The target is a Rieske domain-containing protein from Caldimicrobium, possibly just one domain of the full protein. The site in question is a patch of loops and short strand segments, where charged side chains surround a few leucines.

Target sequence: MKRRDFLKFLGFFSIGFFGFLGLQNLAYLSRPAPKKIFLSKSDLEKIKTLYLGEDFILVKKEIGYLSFSRRCPHLGCKLNFDPERELIVCPCHQSKFTLQGKFLEGPAKKDLRKIPSKLKDEGLEVELT

The binder is an antibody Fv, and it starts as: VH: QVQLQESGPGLVAPSQSLSITCTVSGFSLSDAKVNWVRQPPGKGLEWLGMIKEDGTTYYNSALKSRLSISKDNSKSQVFLKMNSLHTDDTARYYCARRYDGQMAYWGQGTTLTVSS VL: DIVLTQSPASLSASVGETVTITCRASGNIRNRLAWYQQKQGKSPQLLVYYSNVLWDGVPSRFSGSGSGTQYSLKINSLQPDDFGSYYCQHNDNYPLTFGGGTKLEIK

Predicted structure:
């Protein structure tokens, strides 16, 4: 093997490696920002037991809030609330969950997915991912 | 903060009526169920009844003929009335708010003594 | 009406021990069973509901189990603050009922 051919070979692998690292950095930087929903203090004061957002559920605790995906872990149906039993219920196959997001019964067999939320001075920010 | 506080007469004669008031704060009675529970001295807990958001009531089967639960949403008050008191009705009386399907928040209780 | 039978009625144990309290229902209550703790002179406090879900802030040394008509509360590594009375309660259908209670005393 000629010395020149070996050096070309090493140069090829170096370009491929740094090209890969560059693409990883570009993909990371170009990923879409998480969608953020903001609830003001007055919005939060209107919440009694829970709030059903389009894509999230916000449950009022004695201190603070819990937020969950509104999509059933089974097949992604929109979850609803049964105020009589105080259960989060999937209307498609009747999976049931507590207000703490714990699985109780039905085909879902998983707890609700927690969603990040952050209490701020002006209200609550929910980060949909 | 969710709070419940019971107030009542303390001492009542047999055959008279009991009226106990549960005053609540930190939630609306139009959106919550409230239970009544009693505990005779040295004995266990006994469920008396519940009032729902819409005013519908449920009662302990053995006491149903003597019990009435009502509320005033605008005053944040729930009322327990019991007629024809016996000495066996001597107990500590609690109100409790239902949350996540359970009696999660309790008042401190108020003692009723039924004695001549 | 559903009758809940707790066992034992009283129990003596030392700090650091593990204890189990049982609750038997006269009919299937579909895991709609809660456990309450009552310390002397205090109001009852929720510990466990739906048979095995811990209430917020309850230490993990408490655990519930069971289904159908047979339910248990287990307390691992007893602490001084755990002594008091324990009640099971169902809410499957009205009327709601409590078990007779279990008094847990220091040995």
């Amino acid at each position: 093997m000629k010395r020149r051919d070996f050096l070309k070979f090493l140069g090829f692998f170096s370009i491929g490696f740094f090209g890969f690292l560059g693409l990883q950095n570009l993909a990371y930087l170009s990923r879409p920002a998480p969608k953020k929903i903001f609830l003001s203090k007055s919005d939060l004061e209107k919440i009694k037991t829970l709030y059903l957002g389009e894509d999230f559920i916000l449950v009022k605790k004695e201190i603070g809030y819990l937020s969950f995906s509104r999509r059933c872990p089974h097949l992604g149906c929109k979850l609803n609330f049964d105020p009589e039993r105080e259960l989060i219920v999937c209307p498609c196959h009747q999976s049931k969950f507590t207000l703490q997001g714990k699985f109780l019964e039905g085909p879902a067999k998983k707890d609700l997915r927690k969603i990040p939320s952050k209490l701020k001075d002006e209200g609550l920010e929910v980060e949909l991912t | 903060q969710v709070q419940l506080q019971e107030s009542g007469p303390g001492l009542v004669a047999p055959s008279q009526s009991l009226s106990i008031t549960c005053t609540v704060s930190g939630f609306s009675l139009s959106d919550a169920k409230v239970n009544w529970v009693r505990q005779p001295p040295g004995k266990g807990l006994e469920w008396l009844g519940m009032i729902k958001e819409d005013g519908t009531t449920y009662y302990n089967s053995a006491l149903k003929s003597r019990l009435s639960i009502s509320k005033d949403n605008s005053k944040s008050q729930v009322f327990l009335k019991m007629n024809s008191l016996h000495t066996d009705d001597t107990a500590r009386y609690y109100c409790a708010r239902r949350y996540d399907g359970q009696m999660a928040y309790w008042g401190q209780g108020t003692t009723l003594t039924v004695s001549s | 009406d559903i009758v809940l039978t707790q066992s034992p009625a009283s129990l003596s144990a030392s700090v650091g021990e593990t204890v189990t309290i049982t609750c038997r229902a006269s009919g299937n209550i579909r895991n709609r069973l809660a456990w309450y703790q009552q310390k002397q002179g205090k109001s009852p406090q929720l510990l466990v509901y739906y048979s095995n879900v811990l209430w917020d802030g309850v230490p993990s040394r408490f655990s519930g189990s069971g289904s159908g008509t047979q339910y248990s509360l287990k307390i691992n590594s007893l602490q001084p603050d755990d002594f008091g009375s324990y009640y099971c309660q169902h809410n499957d259908n009205y009327p709601l009922t409590f078990g007779g209670g279990t008094k847990l005393e220091i040995k």

Binder residues carry the prefix H: for the heavy chain or L: for the light, and residues without a prefix are the target's. Numbering runs sequentially along each chain. Every structure and effect here is computed, and none has been confirmed by experiment.

At the outset, CDR-H3 lies against Lys60, Glu86 and Leu99, while CDR-L2 covers the stretch from Gln100 to Leu104. Each step is made on the parent sequence, meaning the best design so far, and is compared with it.

Does H:Y99D together with L:Y94T strengthen binding to the target? No, predicted binding gets much weaker, and the parent sequence stays. H:Tyr99, in CDR-H3, packs against Leu99 and hydrogen-bonds to the backbone of Lys60, whereas L:Tyr94 in CDR-L3 only grazes Glu84. The variant cannot be placed reliably on the target, so we have no new contacts to inspect. A short, charged aspartate is a poor stand-in for a ring beside a leucine, which makes H:Y99D the likelier culprit, though the pair is not separated.

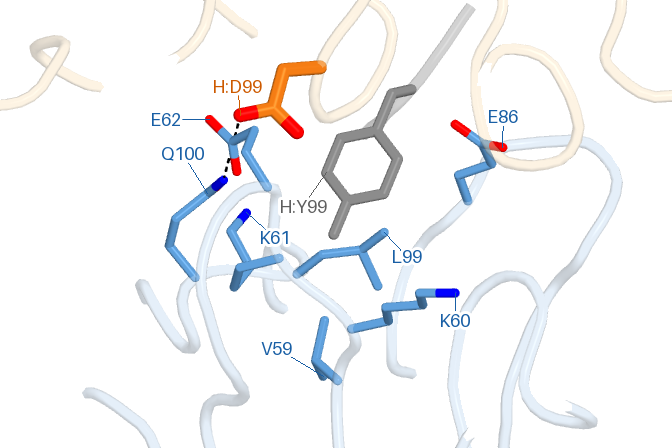
H:Y99D is shown near Lys60, Glu86 and Leu99, with the old side chain in gray, the new one in orange and target residues in blue. Only one of the repeated predictions is pictured each time, with dashes for its possible hydrogen bonds; some don't hold up in repeat predictions, and the text doesn't count them.

Is L:N52R likely to hurt the interaction? No, it is predicted to help, and it enters the parent sequence. L:Asn52, in CDR-L2, has no stable contact with the target. Arginine reaches the backbone of Phe103 and Leu104 and hydrogen-bonds there, plausibly because its long side chain brings hydrogen-bond donors within range of backbone carbonyls. Elsewhere, H:Val2 settles against Glu62 and bonds to it through its own backbone.

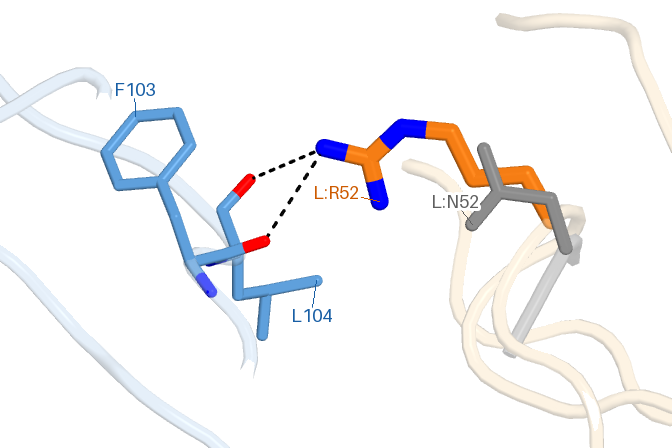
L:N52R is shown with Phe103 and Leu104.

What's the binding verdict on L:V53I with L:D56Y? Favorable: predicted binding is stronger, and both CDR-L2 substitutions are kept. Isoleucine rests on Lys102 as valine did, with a slightly larger hydrocarbon surface. L:Asp56 gives up a salt bridge to Lys61, and the tyrosine packs against Gln100 instead, while the framework residue L:Tyr49 gains a hydrogen bond to Thr98. Packing may be worth more here than the ion pair, but neither substitution can take the credit alone.

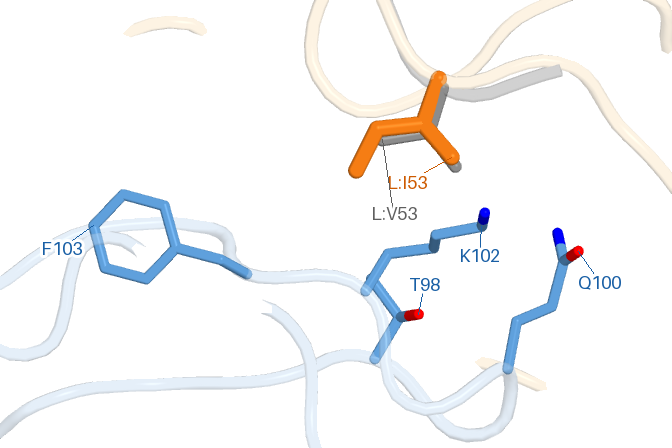
L:V53I is shown with Thr98, Gln100, Lys102 and Phe103.

Does H:Y105I strengthen binding? No, predicted binding stays about the same, so we keep the tyrosine. At the end of CDR-H3, H:Tyr105 leans on Glu62, which isoleucine hardly reaches. Since that packing can fade at no evident cost, it probably contributes little.

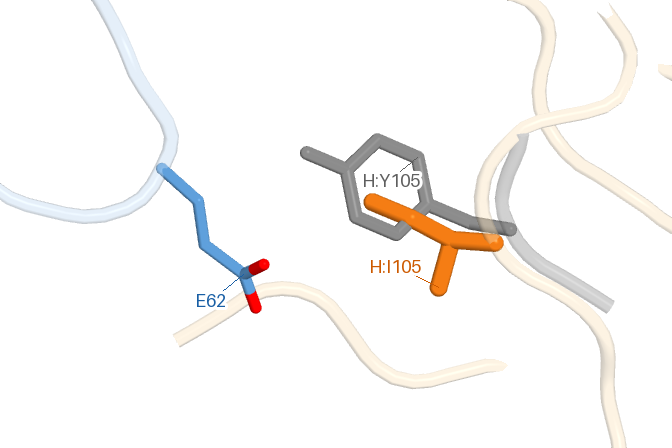
H:Y105I is shown beside Glu62.

Would you expect H:D100E with L:W55F to hurt the interaction? Yes, the prediction is that they hurt it badly, and both are dropped. H:Asp100, in CDR-H3, hydrogen-bonds to the backbone of Leu99. Glutamate still packs on Leu99 and keeps the main-chain bond to Glu86, but loses the bond to Leu99, perhaps because it is one carbon too long. In CDR-L2, the faint contact of L:Trp55 with Gln100 disappears. The bonds from H:Val2 to Glu62 and from L:Tyr49 to Thr98 go too, as does the packing of H:Lys33 on Glu84. Either substitution could be responsible.

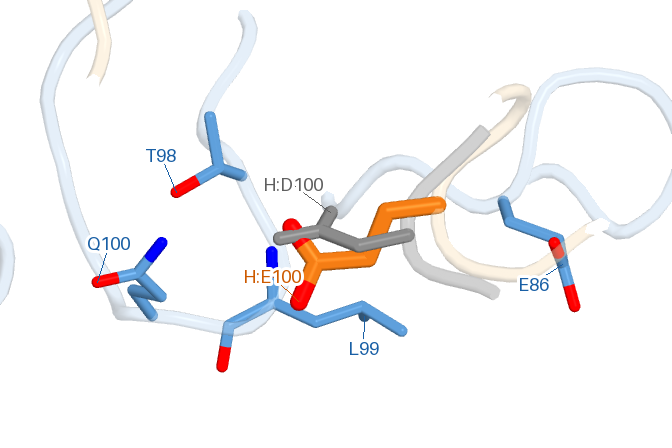
H:D100E is shown with Glu86, Thr98, Leu99 and Gln100.

What's the verdict on L:R32S? Unfavorable: predicted binding is weaker, and the arginine stays. L:Arg32, in CDR-L1, forms a salt bridge with Glu105 but also sits near the like charge of Lys96. Serine is too short to engage either. It relieves the repulsion and forfeits the attraction, and the result suggests that the salt bridge is worth more.

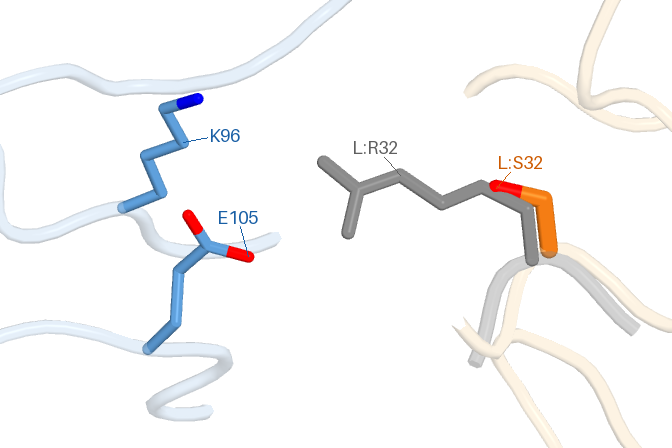
L:R32S is shown with Lys96 and Glu105.

Does H:G101W strengthen binding? No, it is predicted to weaken it greatly and is not kept. H:Gly101, in CDR-H3, offers just a backbone hydrogen bond to Glu86. Tryptophan preserves that and adds packing on Arg85 and Leu87, while L:Tyr49 gains contact with Gln100. However, L:Tyr50 loses its hold on Leu87, and H:Lys33 comes off Glu84. The broad indole may be taking space that L:Tyr50 was using, so its new contacts come at a neighbor's expense.

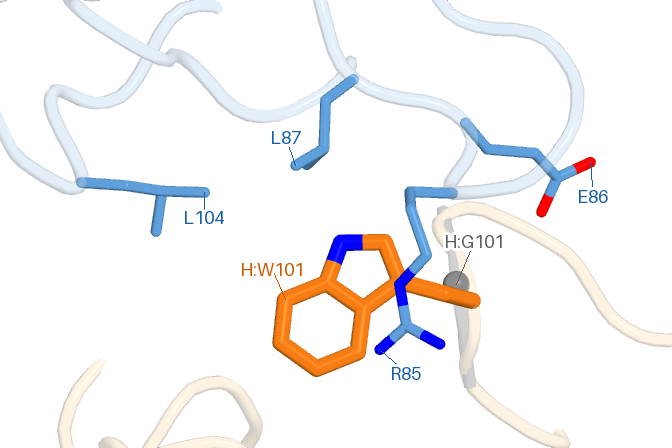
H:G101W is shown with Arg85, Glu86, Leu87 and Leu104.

Is H:D100Y with L:W55Q likely to hurt the interaction? Yes, a large loss is predicted, and the parent sequence stands. No dependable bound arrangement emerges, so we can reason only from what was there before. A bulky ring replaces the compact carboxylate that bonds to the Leu99 backbone, and a flexible polar side chain replaces the tryptophan that brushes Gln100. With the same positions again changed together, we cannot divide the blame.

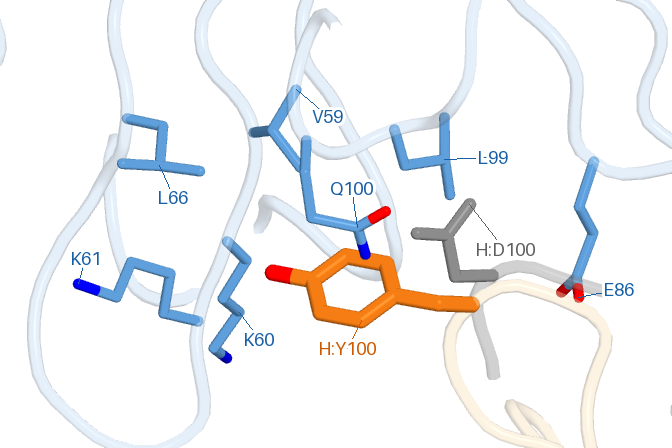
H:D100Y is shown with nearby target residues including Lys60, Glu86, Leu99 and Gln100.

What's the binding verdict on H:G101Y? Favorable: binding is predicted to be stronger, and the tyrosine is carried forward. It retains glycine's backbone bond to Glu86, packs on Glu84 and Arg85, and hydrogen-bonds to Arg85. Nearby, H:Arg98 now forms a salt bridge with Glu86 and bonds to the backbone of Glu84. These gains apparently outweigh H:Lys33 leaving Pro83 and Glu84, and L:Arg32 approaching the positive Arg85. Unlike tryptophan, tyrosine leaves L:Tyr50 on Leu87, which suggests that the shape and placement of the ring matter more than added bulk.

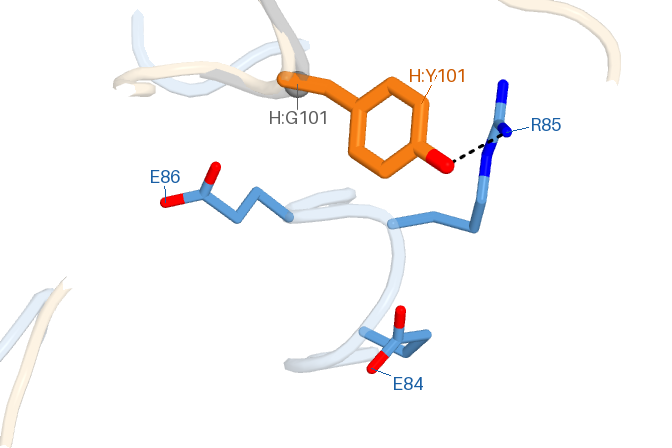
H:G101Y is shown with Glu84, Arg85 and Glu86.

Does H:Y99F with L:Y56G strengthen binding? No, predicted binding falls sharply, and neither is adopted. Phenylalanine keeps the ring of H:Tyr99 but lacks the hydroxyl that can bond to the Lys60 backbone. Glycine removes the whole side chain of L:Tyr56, which in the parent sequence packs on Lys61, Leu66 and Gln100. The variant has no trustworthy placement on the target, and either loss, or both, could explain that.

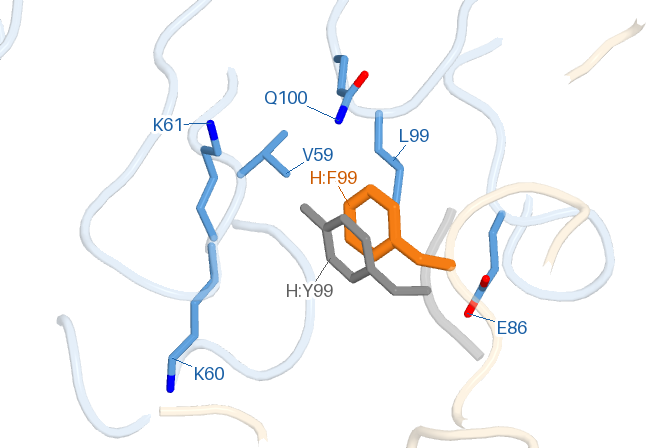
H:Y99F is shown with nearby target residues including Val59, Lys60, Lys61 and Leu99.

Should we expect H:Y101E with L:L54A to hurt the interaction? Yes, it likely hurts a great deal according to the prediction, so both are discarded. Glutamate still touches Arg85 and keeps the backbone bond to Glu86, but loses tyrosine's packing on Glu84 and hydrogen bond to Arg85. H:Arg98 lets go of Glu84 and Glu86, and L:Tyr50 slips off Thr98. An added negative charge near those glutamates is a plausible cause. In CDR-L2, alanine keeps the backbone bond that L:Leu54 makes to Gln100, although the smaller side chain may have a cost of its own.

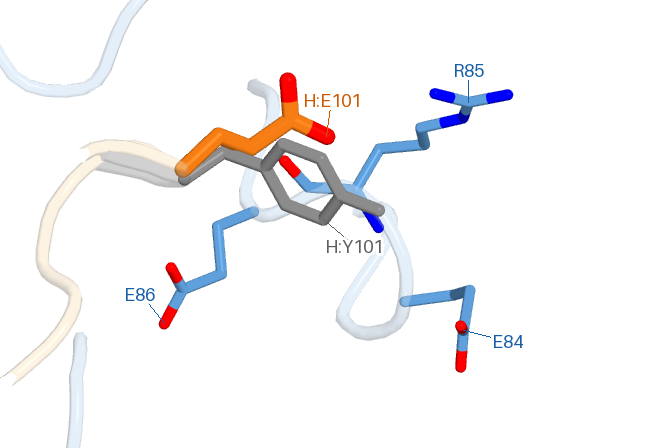
H:Y101E is shown with Glu84, Arg85 and Glu86.

What's the verdict on L:W55F by itself? Unfavorable: predicted binding is much weaker, and the tryptophan remains. Both rings only skim Gln100, so direct contact does not explain the result. Although L:Tyr49 gains packing on Gln100, H:Arg98 loses its bonds to Glu84 and Glu86, and H:Val2 loses its bond to Glu62. Tryptophan may help hold the heavy and light chain surfaces in register. This also means that the earlier loss with H:D100E cannot be pinned on the glutamate.

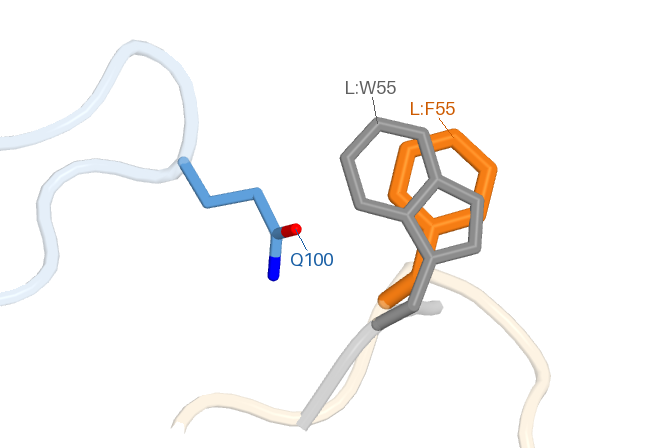
L:W55F is shown beside Gln100.

Does L:L54H with L:L96W strengthen binding? Yes, it is predicted to, and both join the parent sequence. Histidine makes the same backbone bond to Gln100 as leucine. In CDR-L3, neither L:Leu96 nor its replacement has a lasting contact with the target, and H:Tyr101 actually loses its hydrogen bond to Arg85. The contacts do not account for the gain. Better support within the antibody is conceivable, but we cannot say from which substitution.

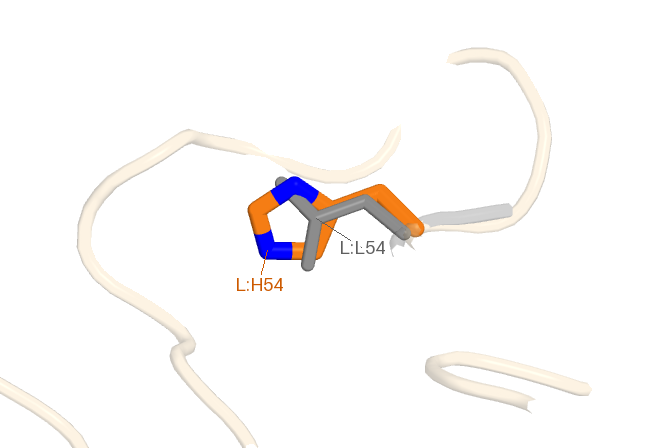
L:L54H is shown with no target residue close enough to be drawn.

Is H:Y105N likely to hurt the interaction? No, the predicted interaction stays about the same, and the parent sequence is unchanged. Asparagine trades tyrosine's packing on Glu62 for a hydrogen bond to it. Aromatic, aliphatic and polar side chains all fare similarly here, so this position seems to have little say.

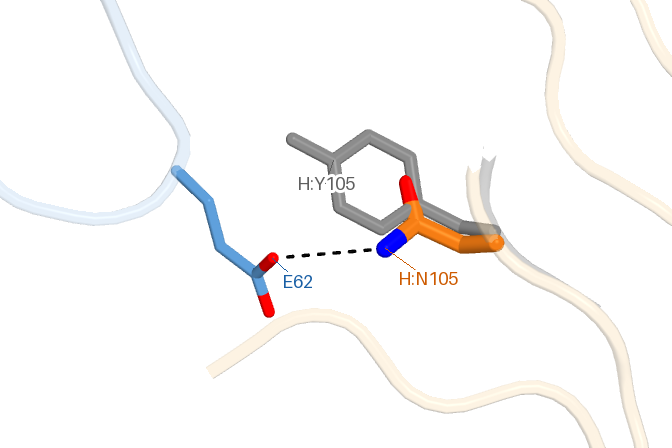
H:Y105N is shown beside Glu62.

The best design overall therefore carries H:G101Y, L:N52R, L:V53I, L:L54H, L:D56Y and L:L96W. Its predicted binding is far stronger than that of the start, and its interface is modelled with confidence.

Final sequence: VH: QVQLQESGPGLVAPSQSLSITCTVSGFSLSDAKVNWVRQPPGKGLEWLGMIKEDGTTYYNSALKSRLSISKDNSKSQVFLKMNSLHTDDTARYYCARRYDYQMAYWGQGTTLTVSS VL: DIVLTQSPASLSASVGETVTITCRASGNIRNRLAWYQQKQGKSPQLLVYYSRIHWYGVPSRFSGSGSGTQYSLKINSLQPDDFGSYYCQHNDNYPWTFGGGTKLEIK

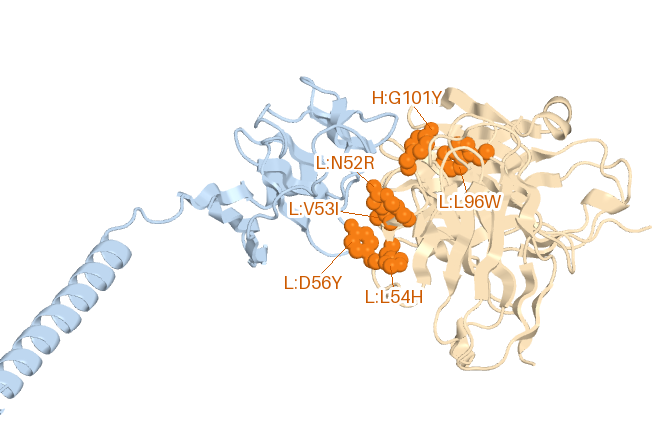
The whole final complex is shown with the target in pale blue, the binder in pale orange and the side chains that differ from the start as orange spheres.

So what does this target want from a binder? The predictions favor a CDR-H3 with H:Tyr101 lying on Glu84 and Arg85, and H:Arg98 paired with Glu86. They also favor keeping H:Tyr99 and H:Asp100, which bond to the target's backbone and pack on Leu99, though these were only ever changed alongside other residues. On the light chain, they favor the long hydrogen-bond donor L:Arg52 at the Phe103 and Leu104 backbone, the positive L:Arg32 opposite Glu105, and L:Trp55 despite its slight contact. L:Ile53 with L:Tyr56, and L:His54 with L:Trp96, are supported only as pairs.

The predictions argue against tryptophan at H:101, probably against an acid there, and against shrinking L:Arg32 or L:Trp55. H:105 tolerates varied chemistry. Above all, they favor side chains that add a contact while preserving the way both chains sit on the target.